# Varying a nanobody against an Enterococcus YokE-like PH domain

How does a binder grip a surface where oily and polar groups sit side by side, many of them on loops? That is the problem posed by this site on a YokE-like PH domain-containing protein from Enterococcus. One stretch is rich in serines and acidic residues, and the neighbouring one presents phenylalanines and an isoleucine. Covering oily side chains is generally favourable, but any polar group buried along with them loses its water and needs a new partner.

The target sequence: MLITKKWMDRLTGPYRSSGMFRCLAESQSLDSISSKVILLIDETKVTILFLNFFQTKVIDHLTYERTVIEEEQVALGGGLSVVWRFSAGRKHWRFRIMKKIIPLGDEQREFLMQLE

The starting nanobody: EVQLVESGGGVVQPGGSLRLSCAASGFTLSRALNYWYRQAAGIERELIASIHLNGYIEYVDSVKGRFTISRDNSENTMYLQMNSLRAEDTGLYYCAAKRNTSFGASNYWGQGTLVTVSS

Predicted complex (target, then binder):
């Protein structure tokens, strides 16, 4: 398995929307099915794609309207990453997002620009 | 205190079977991501089996069909049933868990149990 733009396109294809941004992240959330996720955002929605360990497929997903997101915080996670936290429904989500993943080009940076 | 303790390793002939156990204390295995890794001499650790929080189970191709991961939640213990063992399965076998908390994630490892498949 190689983390590349082609890999990202393949995994996100069924979930794409106009104006979507995406990133690879580590989930540090109590309710997370998997350690690695792909996060998708557009003007109206946040989607969490849960990846299998070998990162070859999406094993589950959750989608939230952005209007139900509360207590959103974006913080530096040690210089090379950002920690994004929010509550939606009765769940608390915490993601660590690396600012740069070289074979993904600008995907991480462009996603993070949408959070602030 | 969080601990993972492996047991069940030993010496076995090719084609034989072993059952490894991983007893957890200080946290609940069903609330964490659960893994088995192995390490042969001179090689990096290799993930061989995992259980995700939703029950999704995954194996590396080299053990698929021969190894079975399972968990007994009442004993807070996970297992690795290893059948049709081969010389290349020789190594240290580690259990591991990723536990998420309100402060982030922690990774825990056992100290390993040795499996030797003698030719």
């Amino acid at each position: 398995m190689l983390i590349t733009k082609k890999w990202m396109d393949r995994l996100t294809g069924p979930y794409r929307s106009s104006g979507m941004f995406r990133c690879l992240a580590e989930s540090q959330s109590l309710d997370s099915i998997s350690s690695k996720v792909i996060l998708l955002i557009d003007e109206t929605k946040v989607t969490i794609l849960f990846l299998n360990f070998f990162q070859t497929k999406v094993i589950d997903h959750l989608t939230y309207e952005r209007t139900v997101i509360e207590e959103e915080q974006v913080a530096l996670g040690g210089g090379l990453s950002v920690v994004w936290r929010f509550s939606a429904g009765r769940k608390h989500w915490r993601f660590r997002i690396m600012k740069k993943i070289i074979p993904l080009g600008d995907e991480q940076r462009e996603f993070l620009m949408q959070l602030e | 205190e969080v601990q993972l303790v492996e047991s069940g390793g030993g010496v076995v002939q090719p084609g034989g079977s072993l059952r490894l156990s991983c007893a957890a204390s200080g946290f609940t295995l069903s609330r964490a991501l659960n893994y088995w890794y192995r390490q042969a001499a001179g090689i990096e650790r290799e993930l061989i089996a995992s259980i995700h929080l939703n029950g999704y189970i995954e194996y590396v191709d080299s053990v698929k069909g021969r190894f079975t991961i399972s968990r007994d939640n009442s004993e807070n213990t996970m297992y690795l049933q290893m059948n049709s063992l081969r010389a290349e399965d020789t190594g240290l076998y580690y259990c591991a868990a990723k536990r998420n908390t309100s402060f982030g994630a922690s990774n825990y490892w056992g100290q390993g149990t040795l499996v030797t498949v003698s030719s």

All structures and binding outcomes here come from prediction, and none from measurement. Residues are numbered sequentially along each chain, without an antibody numbering scheme. Each step makes one or two replacements in the binder's recognition loops, CDR1 to CDR3, and is compared with the running best, which at first is the starting nanobody.

## Y56->Q

Binder Y56, in CDR2, lies against target N52, K57 and I59 and hydrogen-bonds to K57. Can glutamine take its place?

Computed binding goes down, and the model cannot place the variant reliably. Glutamine can still form hydrogen bonds, so the missing ingredient is probably the ring's broad surface. Y56 stays.

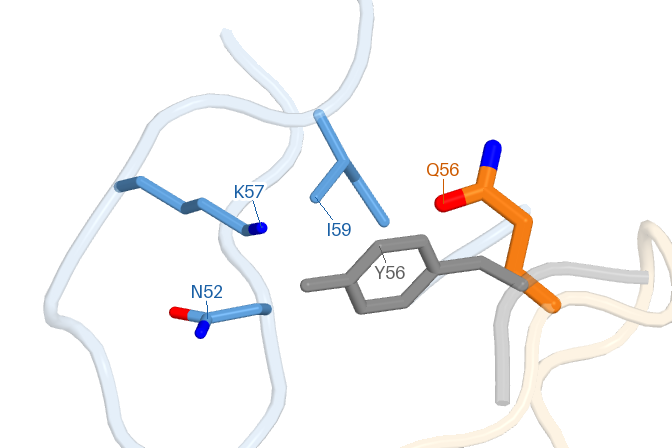
Y56->Q beside target N52, K57 and I59, with the old side chain in gray, the new one in orange and target residues in blue. Each close-up shows one of several predicted models, with close polar atoms joined by dashes; the description keeps to bonds found in a majority of the models.

## L53->H/G104->Y

In CDR2, binder L53 meets target I33 through both packing and a hydrogen bond between backbones. Binder G104, in CDR3, only grazes target Q28 and R94. What do histidine and tyrosine do here?

The pair is less likely to bind, by the model, and is dropped. No dependable pose emerges. Histidine may suit the oily contact poorly, or tyrosine may crowd CDR3, but the two effects cannot be separated.

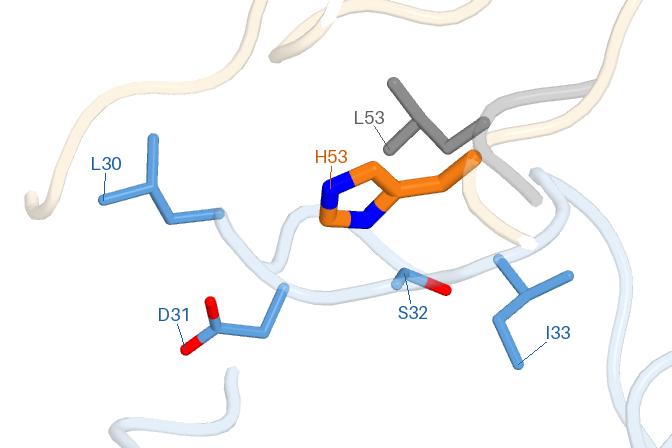
L53->H near target L30, D31, S32 and I33.

## E58->L/G104->A

Binder E58, in CDR2, rests on target N52, F53 and F54, hydrogen-bonding to N52 and the F53 backbone. How does leucine fare here, together with alanine at the binder's lightly engaged G104?

Computed binding falls, the docking becomes uncertain, and neither replacement is kept. Leucine cannot accept glutamate's hydrogen bonds, a plausible cost even beside phenylalanines, though alanine may also contribute.

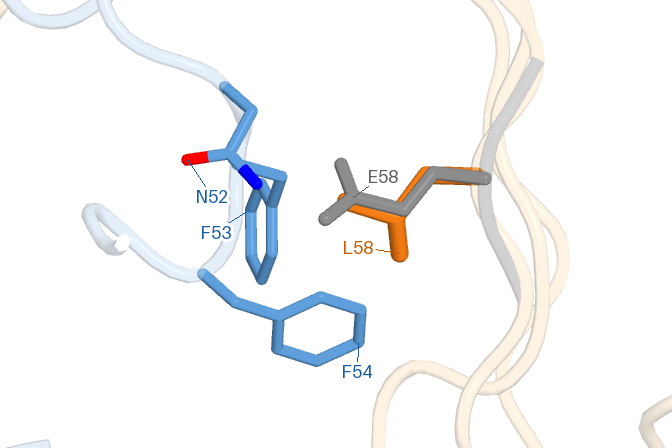
E58->L laid onto the earlier pose, with target N52, F53 and F54.

## K98->T

From CDR3, binder K98 forms a salt bridge with target E26, hydrogen-bonds to the S27 backbone and to S35, and leans on S35. What happens with threonine?

By the model, the variant is less likely to bind, and it has no settled position on the target. Short, neutral threonine presumably cannot reach the partners of lysine's charged tip. K98 remains.

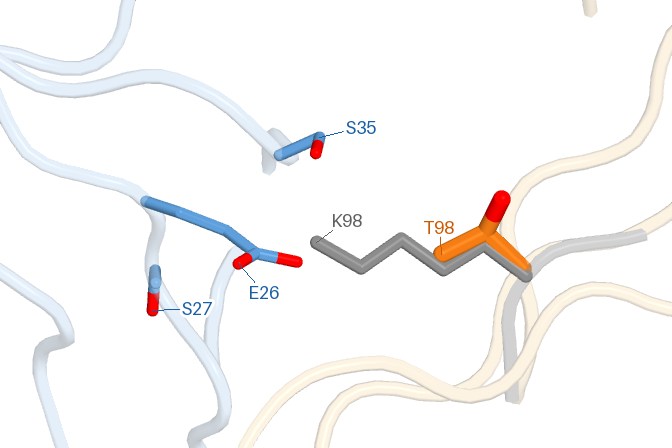
K98->T overlaid on the earlier pose, with target E26, S27 and S35.

## N54->S

Binder N54, in CDR2, sits against target I33. Does a smaller polar residue suit this spot?

Computed binding goes down, so asparagine stays. Serine may be too short to maintain the contact, although there is no trustworthy pose in which to check.

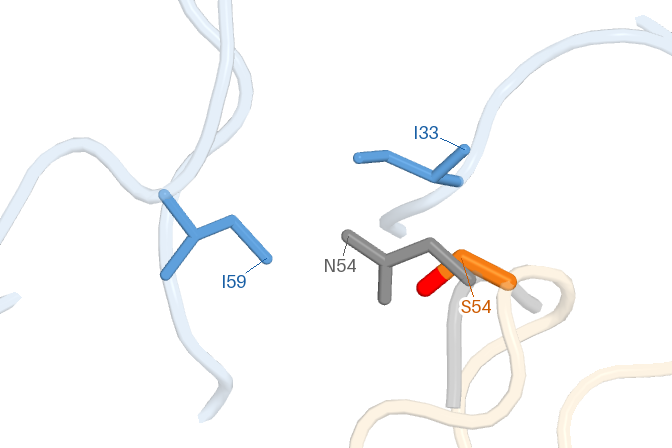
N54->S beside target I33 and I59.

## H52->Y

Binder H52, also in CDR2, touches target S34 and I59 and hydrogen-bonds to the backbone of target F53. What does the larger ring of tyrosine do?

Computed binding goes up, and this becomes the running best. Tyrosine keeps those contacts and also reaches target N52, suggesting that it fills the space more fully. There is some cost elsewhere: binder Y56 leaves target N52, and binder E58 and K98 lose their hydrogen bonds to the target backbone.

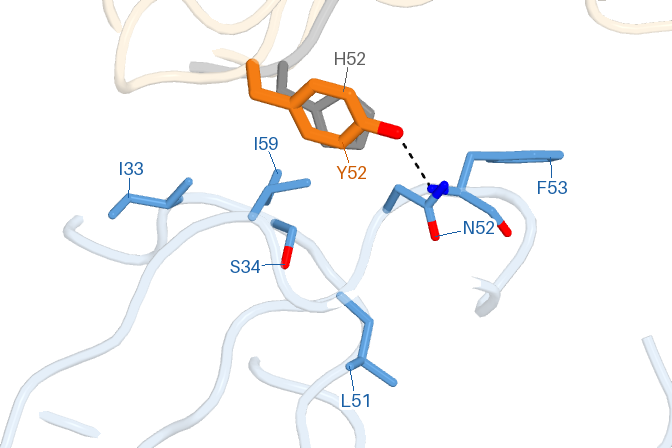
H52->Y among target I33, S34, L51, N52, F53 and I59.

## R31->L/N54->I

Binder R31, in CDR1, brushes target L30 and D31. Binder N54 now hydrogen-bonds to target D60 as well as touching I33. What if both become hydrophobic?

The model finds this variant far less likely to bind and gives it no reliable pose, so it is set aside. Losing the bond to D60 is a plausible cause, but this pair alone cannot show which replacement matters.

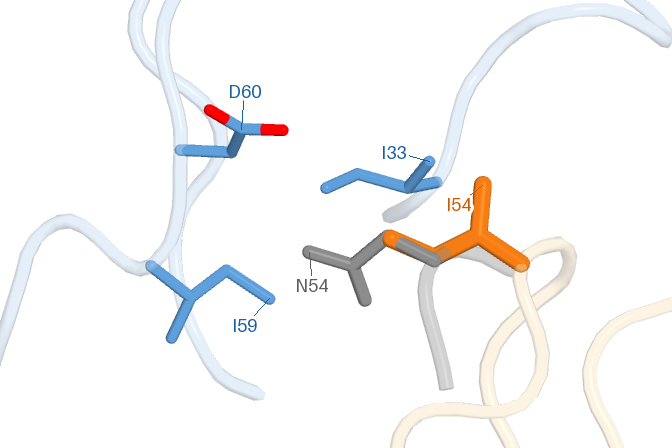
N54->I near target I33, I59 and D60.

## Y52->L/N100->Y

Binder Y52 contacts target S34, N52, I59 and the F53 backbone. In CDR3, binder N100 lies along target Q28 and S29 and hydrogen-bonds to the S29 backbone. How do leucine and tyrosine compare?

Computed binding drops sharply, and the running best stands. With the complex too uncertain to read, either the ring removed at binder position 52 or the bulk added at 100 could be responsible.

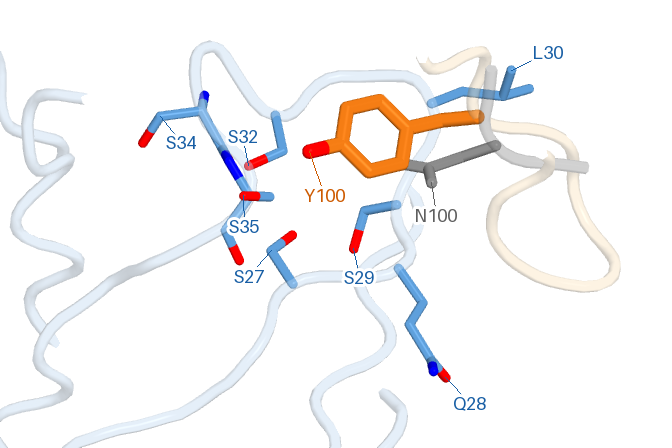
N100->Y beside target S27, Q28, S29, S32 and S35.

## N54->H

Can histidine stand in for binder N54, with its packing against target I33 and its hydrogen bond to D60?

The variant is far less likely to bind, by the model, and is discarded without a convincing pose. Histidine can donate a hydrogen bond, so polarity alone seems insufficient. Its ring may be too bulky or point the donor the wrong way.

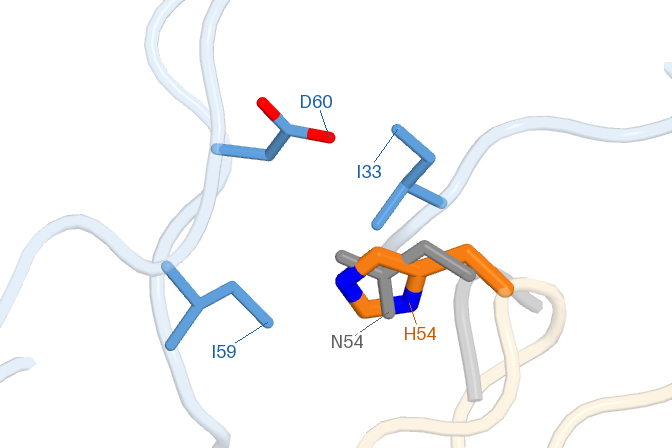
N54->H with target I33, I59 and D60.

## N54->I

What does isoleucine do on its own at binder N54, beside target I33 and D60, with binder R31 left intact?

Computed binding again falls steeply, and no clear docking emerges. This replacement is therefore enough for a large loss without R31->L. A branched hydrocarbon probably fits poorly and offers nothing to the target's carboxylate. N54 is retained.

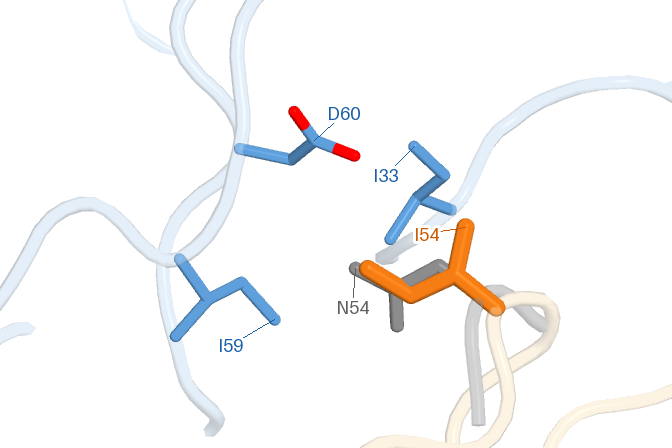
N54->I superimposed on the earlier pose, with target I33, I59 and D60.

## N54->L/S102->W

Here leucine replaces binder N54 next to target I33 and D60, while tryptophan replaces binder S102, a CDR3 residue with no consistent target contact. How does the combination fare?

It is much less likely to bind, by the model, and is not kept. Its placement is uncertain and tryptophan's share is unknown, but the result fits a need for asparagine's shape and polarity at binder position 54.

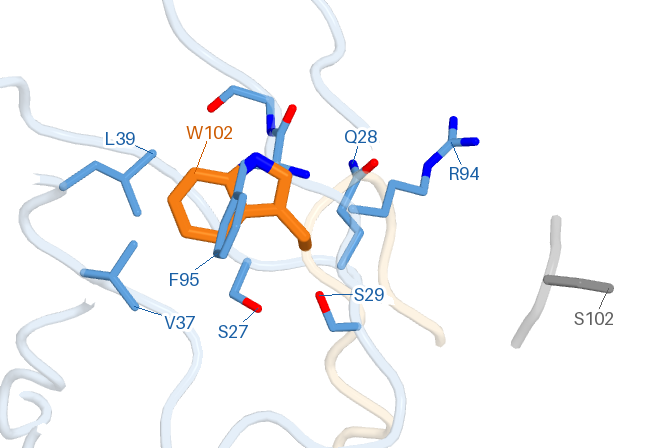
S102->W laid onto the earlier pose, with target residues including Q28, R94, F95 and R96.

## L33->N/N100->D

Binder L33, in CDR1, rests on target S34 and S35, while binder N100 engages target Q28 and S29. What follows from making the first polar and the second acidic?

Computed binding goes down, leaving the running best unchanged. The pose shifts: binder N33 hydrogen-bonds to the backbone of target I33, and binder D100 moves to target S34 and S35, pairing backbones with S35.

Binder V60, S102 and F103 gain contacts, but binder Y52 loses target S34, Y56 its bond to target K57, and E58 its packing against target F54. The new arrangement apparently gives up more than it gains.

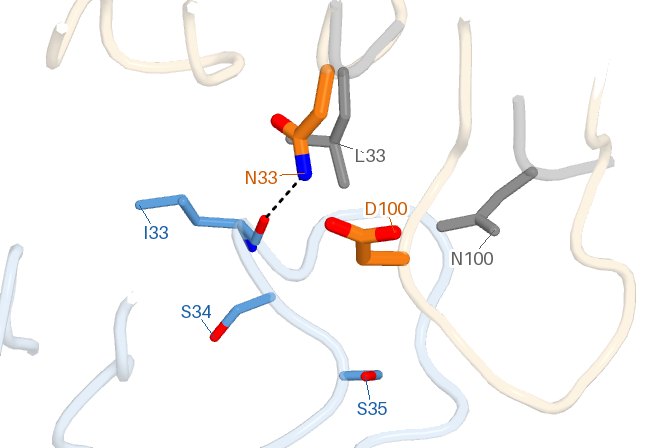
L33->N/N100->D near target I33, S34 and S35, with the old binder laid onto the new pose.

## L33->I/N100->L

Take the same binder residues, L33 on target S34 and S35, and N100 on target Q28 and S29. What follows from isoleucine and leucine?

Computed binding rises greatly, and the pair enters the running best. Binder I33 touches target S34, while L100 settles against target S32 and S35. Binder V60 gains contact with target F54, and binder S102 a backbone hydrogen bond to target R94, although K98 loses its salt bridge to target E26 and its packing on S35.

Isoleucine branches closer to the backbone than leucine and may seat CDR1 better. The contacts alone do not explain so large a gain or assign it to either replacement.

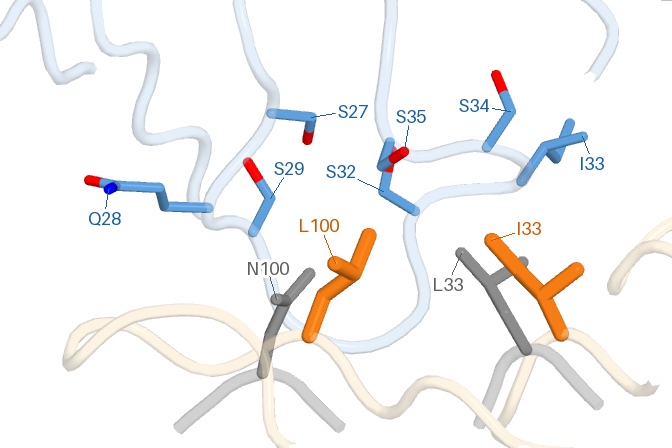
L33->I/N100->L with target Q28, S29, S32, S34 and S35.

## L53->P/Y56->E

Binder L53 now lies against target D31 and I33, and binder Y56 covers target I59 while hydrogen-bonding to K57. Can proline and glutamate fill these roles?

By the model, binding becomes far less likely, with no credible pose, and both are dropped. Proline may distort CDR2, while glutamate gives up the ring over I59 despite its possible attraction to K57. Either could account for the loss.

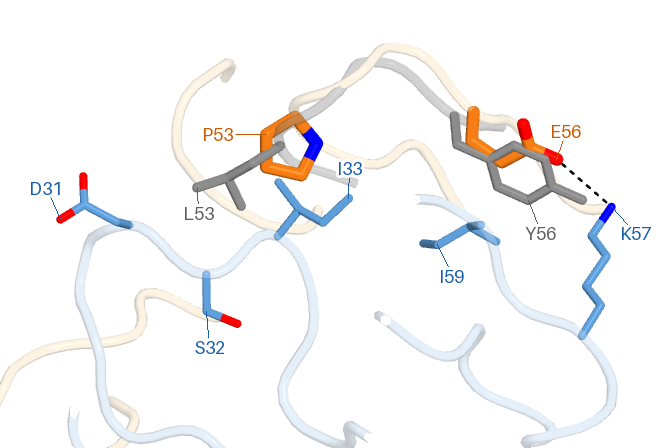
L53->P/Y56->E near target D31, S32, I33, K57 and I59.

## Y52->H

Binder Y52 still touches target S34, N52 and I59 and hydrogen-bonds to the F53 backbone. How does the original histidine perform in this newer setting?

Computed binding declines, so tyrosine stays. Histidine contacts target I33, S34 and I59 but misses N52 and the backbone bond. Binder Y56 and E58 recover earlier contacts, while binder N54 loses its bond to target D60. The larger ring may also help to position its CDR2 neighbours.

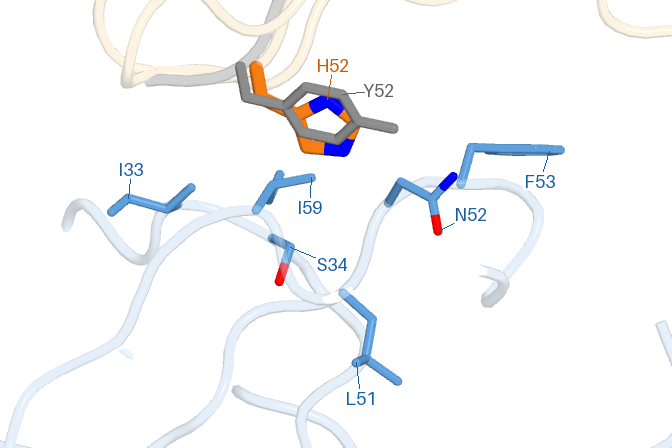
Y52->H among target I33, S34, N52, F53 and I59.

## Y52->T

Can threonine, with a hydroxyl but no ring, replace binder Y52 between target S34, N52, F53 and I59?

This variant is far less likely to bind, by the model, and is set aside. Threonine only skims target I33 and I59. Binder E58 regains its bond to the target F53 backbone, but binder R31 and L53 lose target D31, and N54 loses its bond to the target I59 backbone. An underfilled space seems to loosen the surrounding interface.

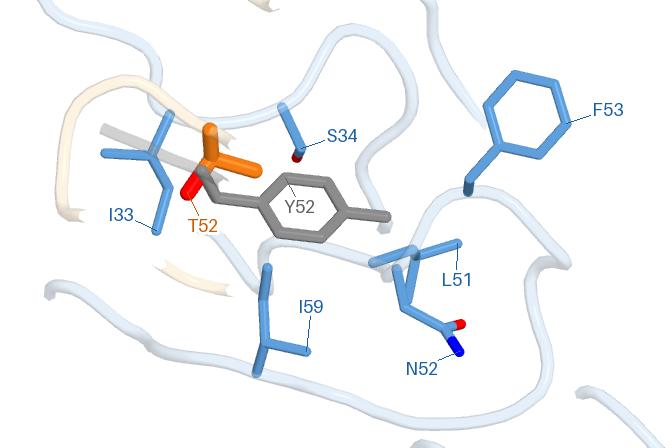
Y52->T beside target I33, S34, N52, F53 and I59.

## L100->N/S102->R

Binder L100 sits on target S32 and S35, and binder S102 makes a backbone hydrogen bond with target R94. What happens when asparagine returns and arginine replaces the serine?

Computed binding is about level, and the running best stays. N100 lies along target Q28 and S29 and bonds to the S27 and S29 backbones, while binder K98 recovers target E26 and S35. R102 finds no lasting partner. Leucine thus looks dispensable, which hints that L33->I drives the earlier gain, though arginine clouds the comparison.

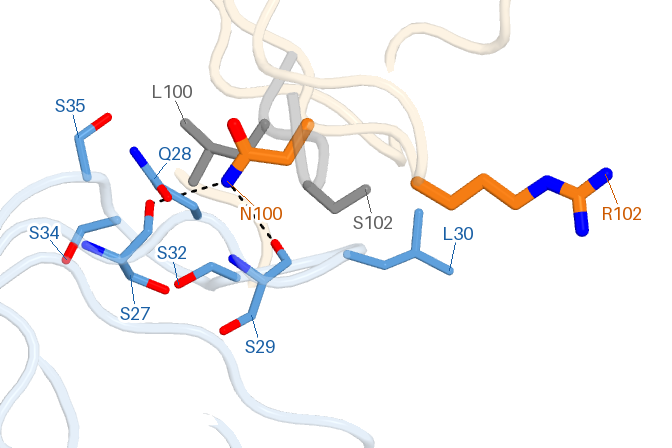
L100->N/S102->R with target S27, Q28, S29, S32 and S35.

## Y52->F/L100->N

Binder Y52 packs among target S34, N52 and I59 and bonds to the F53 backbone, while binder L100 covers target S32 and S35. What comes of removing tyrosine's hydroxyl and restoring asparagine?

The design is more likely to bind, by the model, and becomes the running best. F52 gives up the hydrogen bond but nestles among target I33, S34, N52, F53 and I59. N100 again bonds to the target S27 and S29 backbones.

Binder L53 and E58 regain their bonds to the target backbone and K98 its salt bridge, while S102 releases target R94. A plain ring probably fits more snugly, although Y52->F is not tested alone.

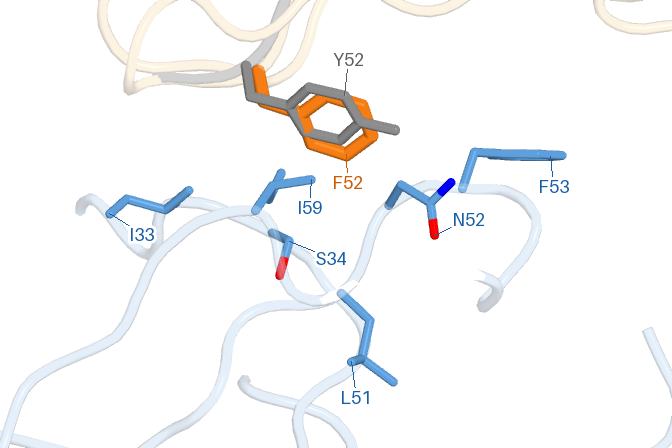
Y52->F among target I33, S34, L51, N52, F53 and I59.

## N54->E

Binder N54 touches target I33 and hydrogen-bonds to target D60 and the I59 backbone. How does glutamate fare there?

Computed binding goes down steeply, and asparagine is kept. The model offers no firm pose, but the likely difficulty is a longer side chain that lacks asparagine's donor group and brings negative charge close to D60.

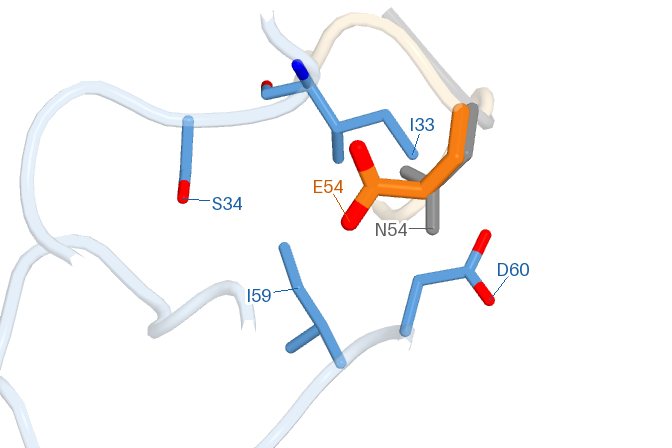
N54->E overlaid on the earlier pose, with target I33, S34, I59 and D60.

## The resulting design and what the target wants

The overall best comes from the Y52->F/L100->N step. It differs from the start only by L33->I/H52->F, yet it is far more likely to bind, by the model, and its interface is predicted with confidence.

Its sequence: EVQLVESGGGVVQPGGSLRLSCAASGFTLSRAINYWYRQAAGIERELIASIFLNGYIEYVDSVKGRFTISRDNSENTMYLQMNSLRAEDTGLYYCAAKRNTSFGASNYWGQGTLVTVSS

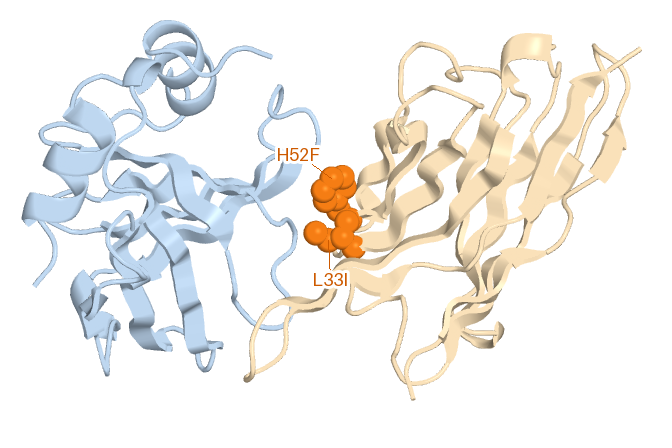
The whole final complex, with the target in pale blue, the binder in pale orange and side chains that differ from the start as orange spheres.

The predictions favor an interface built around CDR2. Binder position 52 does best with a six-membered aromatic ring between target S34, N52 and I59, with phenylalanine in the top design. Position 54 calls for asparagine, whose compact amide bonds to target D60 and the I59 backbone. Around them, binder L53 covers target I33, Y56 covers target I59, and E58 supplies hydrogen bonds, though L53 and E58 are only varied alongside other replacements. Binder Y35, L47 and V60, never varied, cover the target's F53 and F54.

Along the target's serine-rich stretch, the predictions favor isoleucine at binder position 33 and a long, positively charged lysine at 98, within reach of target E26. Binder position 100 accommodates either asparagine, which bonds to the target backbone, or leucine, which packs nearby.

The predictions argue against shrinking binder position 52, removing the ring at 56 or shortening the lysine at 98. They also argue against every alternative tried at 54, especially oily, bulky or acidic side chains beside target D60.